Design review of an antibody Fv against a MIP18 family-like protein

The target was a MIP18 family-like domain-containing protein from an unclassified Candidatus Omnitrophota bacterium, and the binder was an antibody Fv with a heavy and a light chain. Every structure and effect on binding described here came from prediction, and none was measured.

Target sequence: MGTQLTREDVIAVAKQCFDPEIPVNIWDLGLIYDIDIPSGSDDVHIKMSLTSKACPAAQQIPEMLRSKLKVSGKTREIKIDLVFDPVWTPERISAEGKKKLGLLEE

Starting design: VH: QVQLQQSGAELVKPGASVKISCKASGYSFDYSRMNWVKQRPGKGLEWIGQILPLFDFVNYNGKFKGKATLTADKSSSTAYMQFSSLTSEDSAVYFCARSPLKKPSGDIYWGQGTTLTVSS VL: DIQMTQTTSSLSASLGDRVSISCRASQDIKGYLNWYQQKPDGTVKLLIHYASNLKSGVPSRFSGSGFGTDYSLTITNLEQEDIATYFCQQDYSRLWTFGAGTKLEIK

Residues are numbered sequentially along each chain. In the starting model, heavy Y31 in CDR-H1 lay against target E21 and I22, while heavy L101 and K102 in CDR-H3 met target P23, with the leucine also reaching target I22. In CDR-H2, heavy L54 touched target I22, heavy F55 covered a hydrophobic patch of target W88, P90, I93, L101 and L103, and heavy F57 rested on target L103. Heavy R33 and N59 hydrogen-bonded to the backbone of target L101 and G102, respectively. Light R94 in CDR-L3 formed a salt bridge with target E105.

Round 1. Heavy L101N was predicted to bind the target worse than the starting design. The CDR-H3 leucine had lain against target I22 and P23, whereas the asparagine variant could not be placed reliably. A polar amide was probably a poor partner for those nonpolar side chains. The starting design remained the current lead.

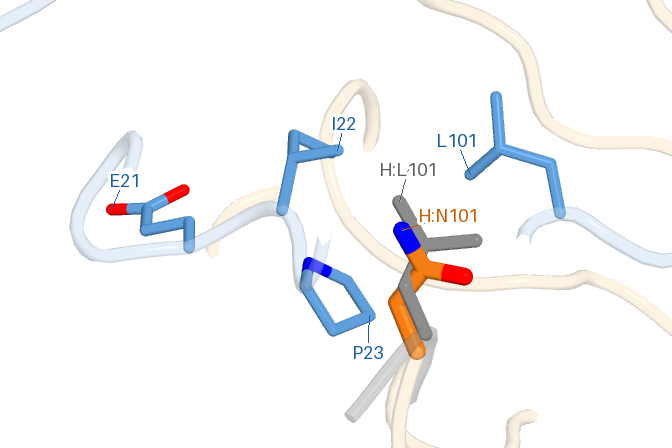
Heavy L101N is shown near target E21, I22 and P23, with the old side chain in gray, the new one in orange and target residues in blue. Throughout, dashed lines are the polar contacts of just the one model drawn; the description keeps to bonds found in a majority of the models.

Round 2. If heavy Y31H were made, the prediction indicated, binding would probably improve. Histidine kept the tyrosine's contacts with target E21 and I22 and added a hydrogen bond to target T51, suggesting that the smaller polar ring suited this partly polar site. Elsewhere, heavy L54 took up contact with target W88 as heavy F55 lost it, and both the heavy R33 hydrogen bond and the light R94 salt bridge disappeared. The variant became the current lead despite those losses.

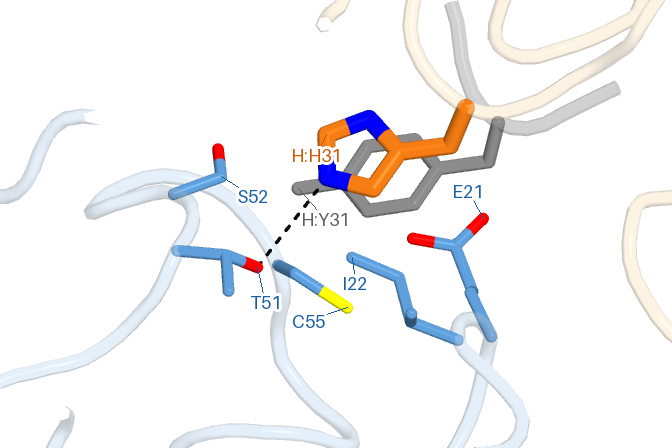
Heavy Y31H is shown with target E21, I22 and T51.

Round 3. Once light R94K was made, the predicted interaction stayed much as in the current lead. The arginine by then only grazed target E106, and the lysine merely brushed target G102 and L104. Exchanging one positive side chain for another seemed to matter little at this edge of the interface, and arginine was kept.

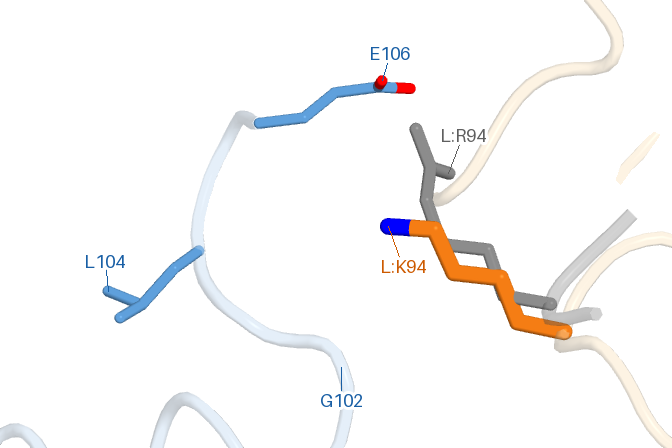
Light R94K is shown with target G102, L104 and E106.

Round 4. The short version for heavy F57Q was likely worse binding. Glutamine still met target L103 and added a hydrogen bond to the backbone of target G102. Heavy S28 and H31 also gained hydrogen bonds to target E21, though heavy H31 lost its bond to target T51. The new polar contacts apparently did not make up for removing an aromatic face from the target leucine, so phenylalanine stayed.

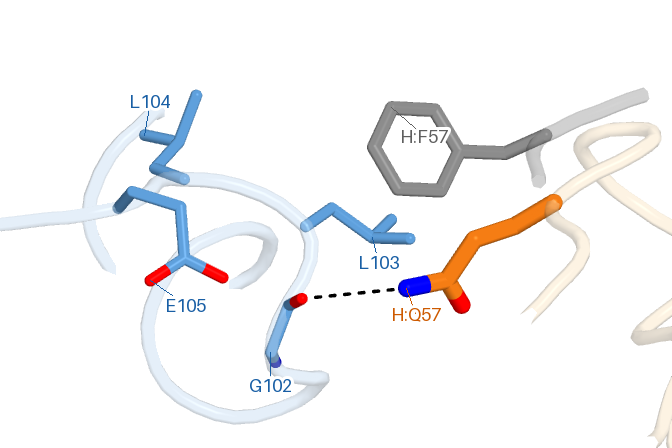
Heavy F57Q is shown with target G102 and L103.

Round 5. The heavy F57L variant was predicted to bind far worse. Phenylalanine had rested on target L103, but with leucine the model found no dependable arrangement. Since leucine is also hydrophobic, the result suggested that this position needed the reach or flat shape of a ring. The current lead was unchanged.

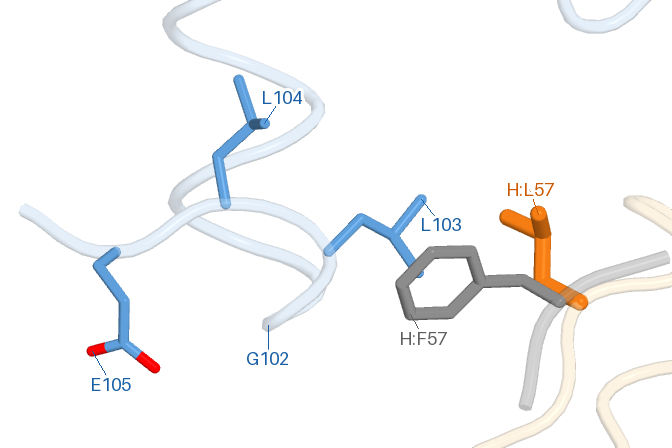
Heavy F57L is shown near target L103 and its neighbors G102 and L104.

Round 6. With heavy R33Y, binding would probably be severely compromised. This CDR-H1 arginine made only glancing contact with target L101 in the current lead, yet the tyrosine variant had no trustworthy placement. So light a contact did not explain so large a drop. Arginine may have mattered through its charge or by supporting nearby loops, and it was retained.

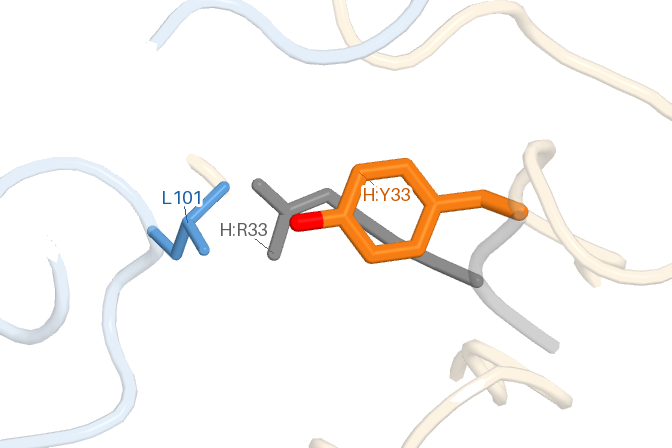
Heavy R33Y is shown near target L101.

Round 7. After heavy F57Y, the modelled interaction was essentially preserved. Tyrosine lay against target L103 as phenylalanine had, and its hydroxyl brought no evident benefit. Set beside the glutamine and leucine results, this supported a preference for an aromatic ring. The current lead kept phenylalanine.

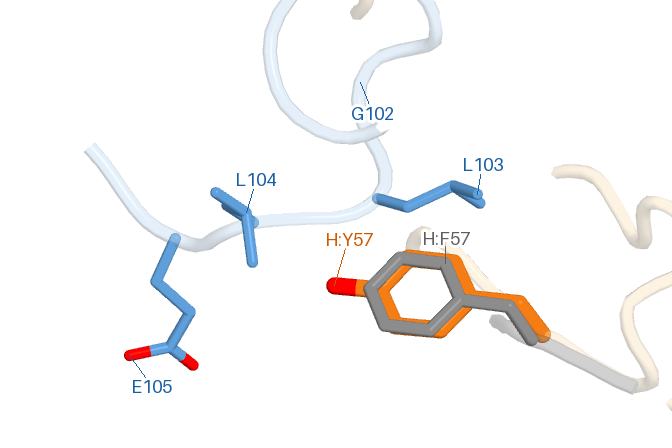
Heavy F57Y is shown with target L103 and its neighbors G102 and L104.

Round 8. For heavy S28F, the outlook was better binding. The CDR-H1 serine had hardly reached target E21, whereas phenylalanine extended onto target S52, A54 and C55. Heavy H31 also gained a hydrogen bond to target E21 and contact with target C55, and heavy L54 settled against target T51. The ring probably covered an unused surface of small side chains and helped seat its neighbors. This variant, heavy S28F/Y31H, became the current lead.

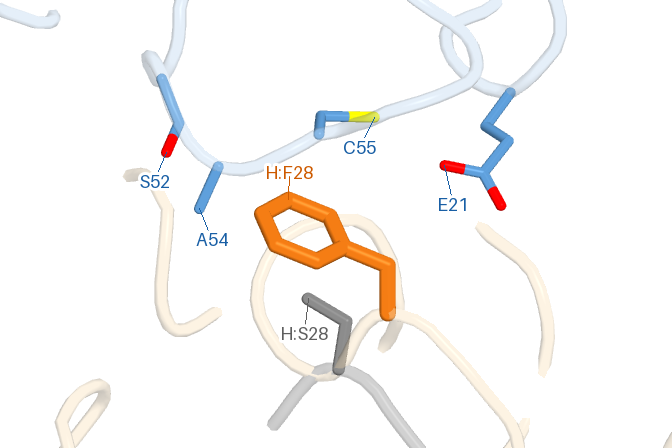
Heavy S28F is shown with target E21, S52, A54 and C55.

Round 9. Heavy F28L was expected to bind the target worse. Leucine still reached target A54 and C55, but touched target E21 in place of S52. The contacts that heavy H31 and L54 had gained in the previous round were lost, while light R94 picked up contact with target E106. A smaller hydrophobic side chain seemed able to occupy the site without supporting the surrounding fit. Phenylalanine was kept.

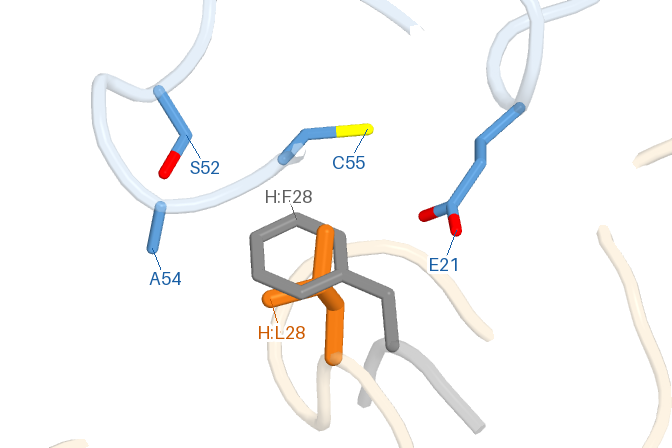
Heavy F28L is shown with target E21, S52, A54 and C55.

Round 10. If heavy F57M were introduced, binding would probably suffer. Methionine contacted target L103 just as phenylalanine did, so the contacts alone did not explain the difference. A flexible chain may have been a poorer cover than a rigid ring, which fitted the finding that only tyrosine had matched phenylalanine here. The substitution was not carried forward.

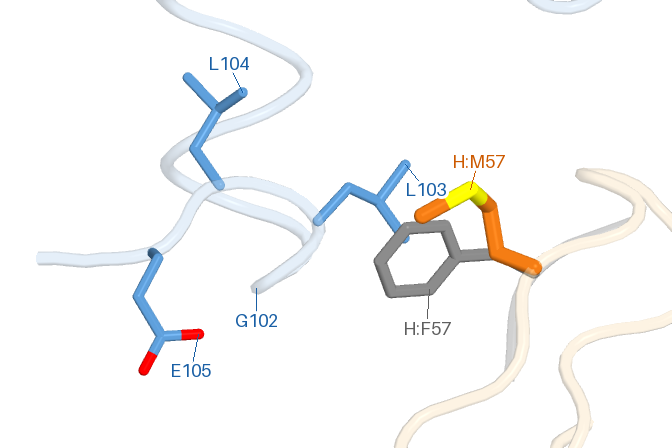
Heavy F57M is shown with target L103 and its neighbors G102 and L104.

Round 11. Once heavy L52R was made, the predicted interaction was strengthened. The CDR-H2 leucine had only skimmed target L101 and L103, while arginine hydrogen-bonded to the backbone of target L101 and G102. Backbone carbonyls near the end of a helix are often free to accept hydrogen bonds, which probably suited this long, positively charged donor. Heavy F28 lost contact with target S52, but the variant, heavy S28F/Y31H/L52R, became the current lead.

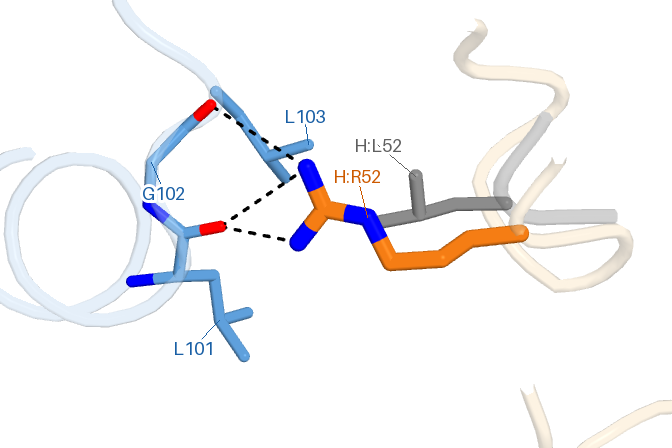
Heavy L52R is shown with target L101, G102 and L103.

Round 12. In short, heavy F28S meant likely far worse binding. Restoring serine gave up the ring's contacts with target A54, C55 and P56 for a faint touch on target E21. Heavy H31 again lost its hydrogen bond to target E21 and its contact with target C55, and heavy L54 left target T51. A new hydrogen bond from heavy K102 to the backbone of target D19 did not compensate. The ring evidently still mattered with heavy R52 present, and it stayed.

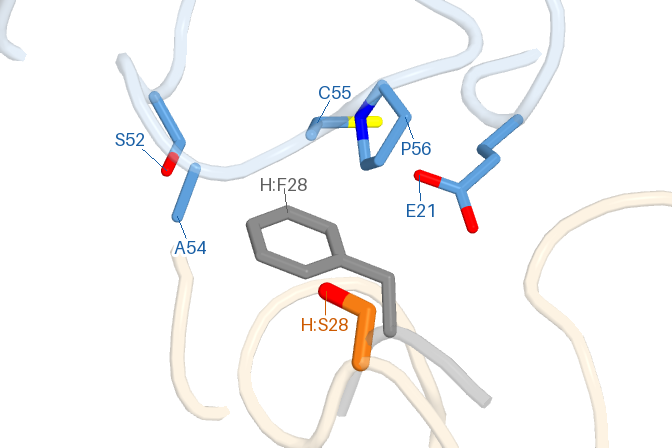
Heavy F28S is shown with target E21, A54, C55 and P56.

Round 13. The heavy L54F variant was computed to bind far worse. Leucine had fitted against target T51 and W88, and with phenylalanine the model could not settle on a binding position. The larger, rigid ring may have crowded a space suited to a branched aliphatic side chain. Leucine was retained.

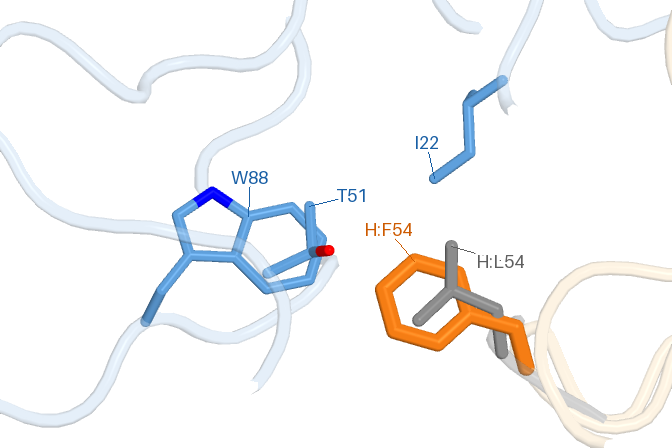
Heavy L54F is shown near target I22, T51 and W88.

Round 14. With heavy K102R, binding would probably be little affected. The CDR-H3 lysine lay along target P20, E21, I22 and P23 and hydrogen-bonded to the backbone of target P20. Arginine covered much the same stretch and added backbone hydrogen bonds to target D19 and I22, without a predicted gain. Either long, positive side chain seemed adequate for this acidic loop, and the current lead kept lysine.

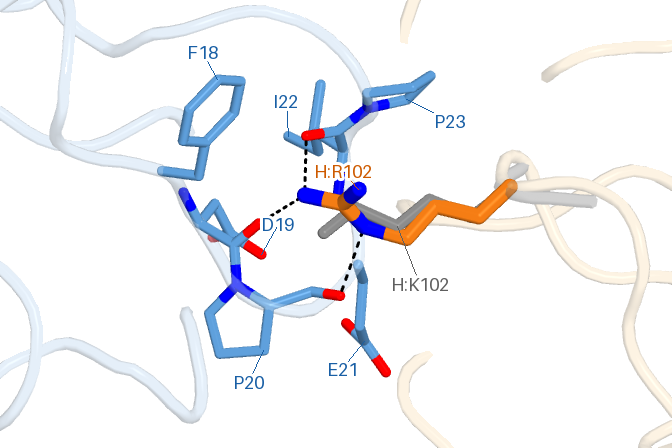
Heavy K102R is shown with target D19, P20, E21, I22 and P23.

Round 15. Once heavy F55N was made, the predicted interaction was badly undermined. Phenylalanine had sat among target P90, I93, L101 and L103, while the asparagine variant had no convincing bound arrangement. A small polar amide presumably could not cover that hydrophobic patch. The substitution was dropped.

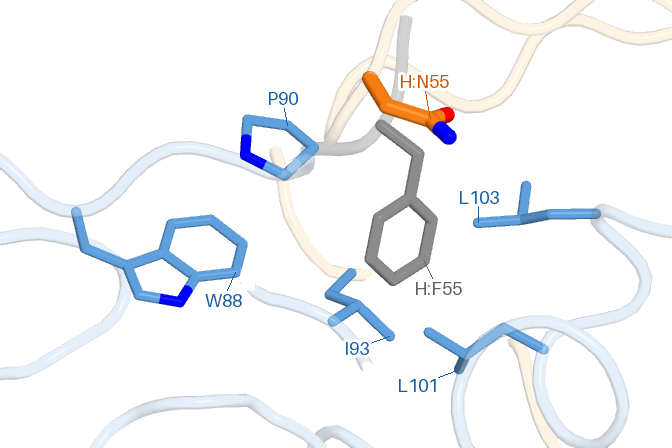
Heavy F55N is shown near target P90, I93, L101 and L103.

The best design overall was heavy S28F/Y31H/L52R with the light chain unchanged. It was predicted to bind far better than the starting design, and its interface was modelled with confidence.

Final design: VH: QVQLQQSGAELVKPGASVKISCKASGYFFDHSRMNWVKQRPGKGLEWIGQIRPLFDFVNYNGKFKGKATLTADKSSSTAYMQFSSLTSEDSAVYFCARSPLKKPSGDIYWGQGTTLTVSS VL: DIQMTQTTSSLSASLGDRVSISCRASQDIKGYLNWYQQKPDGTVKLLIHYASNLKSGVPSRFSGSGFGTDYSLTITNLEQEDIATYFCQQDYSRLWTFGAGTKLEIK

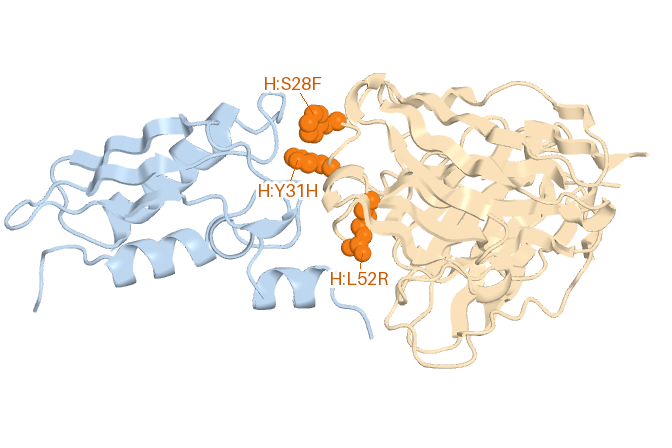
The whole final complex is shown with the target in pale blue, the binder in pale orange and the side chains that differ from the start as orange spheres.

The predictions favored an interface carried by the heavy chain, with aromatic rings on the target's nonpolar surfaces. These were phenylalanine at heavy 28 over target A54, C55 and P56, phenylalanine at heavy 55 on target P90, I93, L101 and L103, and phenylalanine or tyrosine at heavy 57 against target L103. Between the patches, they favored leucine at heavy 54 beside target T51 and W88. The preferred polar partners were histidine at heavy 31 for target E21 and T51, arginine at heavy 52 for the backbone of target L101 and G102, and lysine or arginine at heavy 102 along target P20 to P23. Light 94 accepted either arginine or lysine.

The predictions argued against smaller side chains at heavy 28, nonaromatic ones at heavy 57, phenylalanine at heavy 54 and asparagine at heavy 55. They also favored keeping heavy R33 over tyrosine and heavy L101 over asparagine, although neither was a main contact in the final model. Added hydrogen bonds did not reliably improve predicted binding, and did not make up for a lost ring at heavy 28 or 57.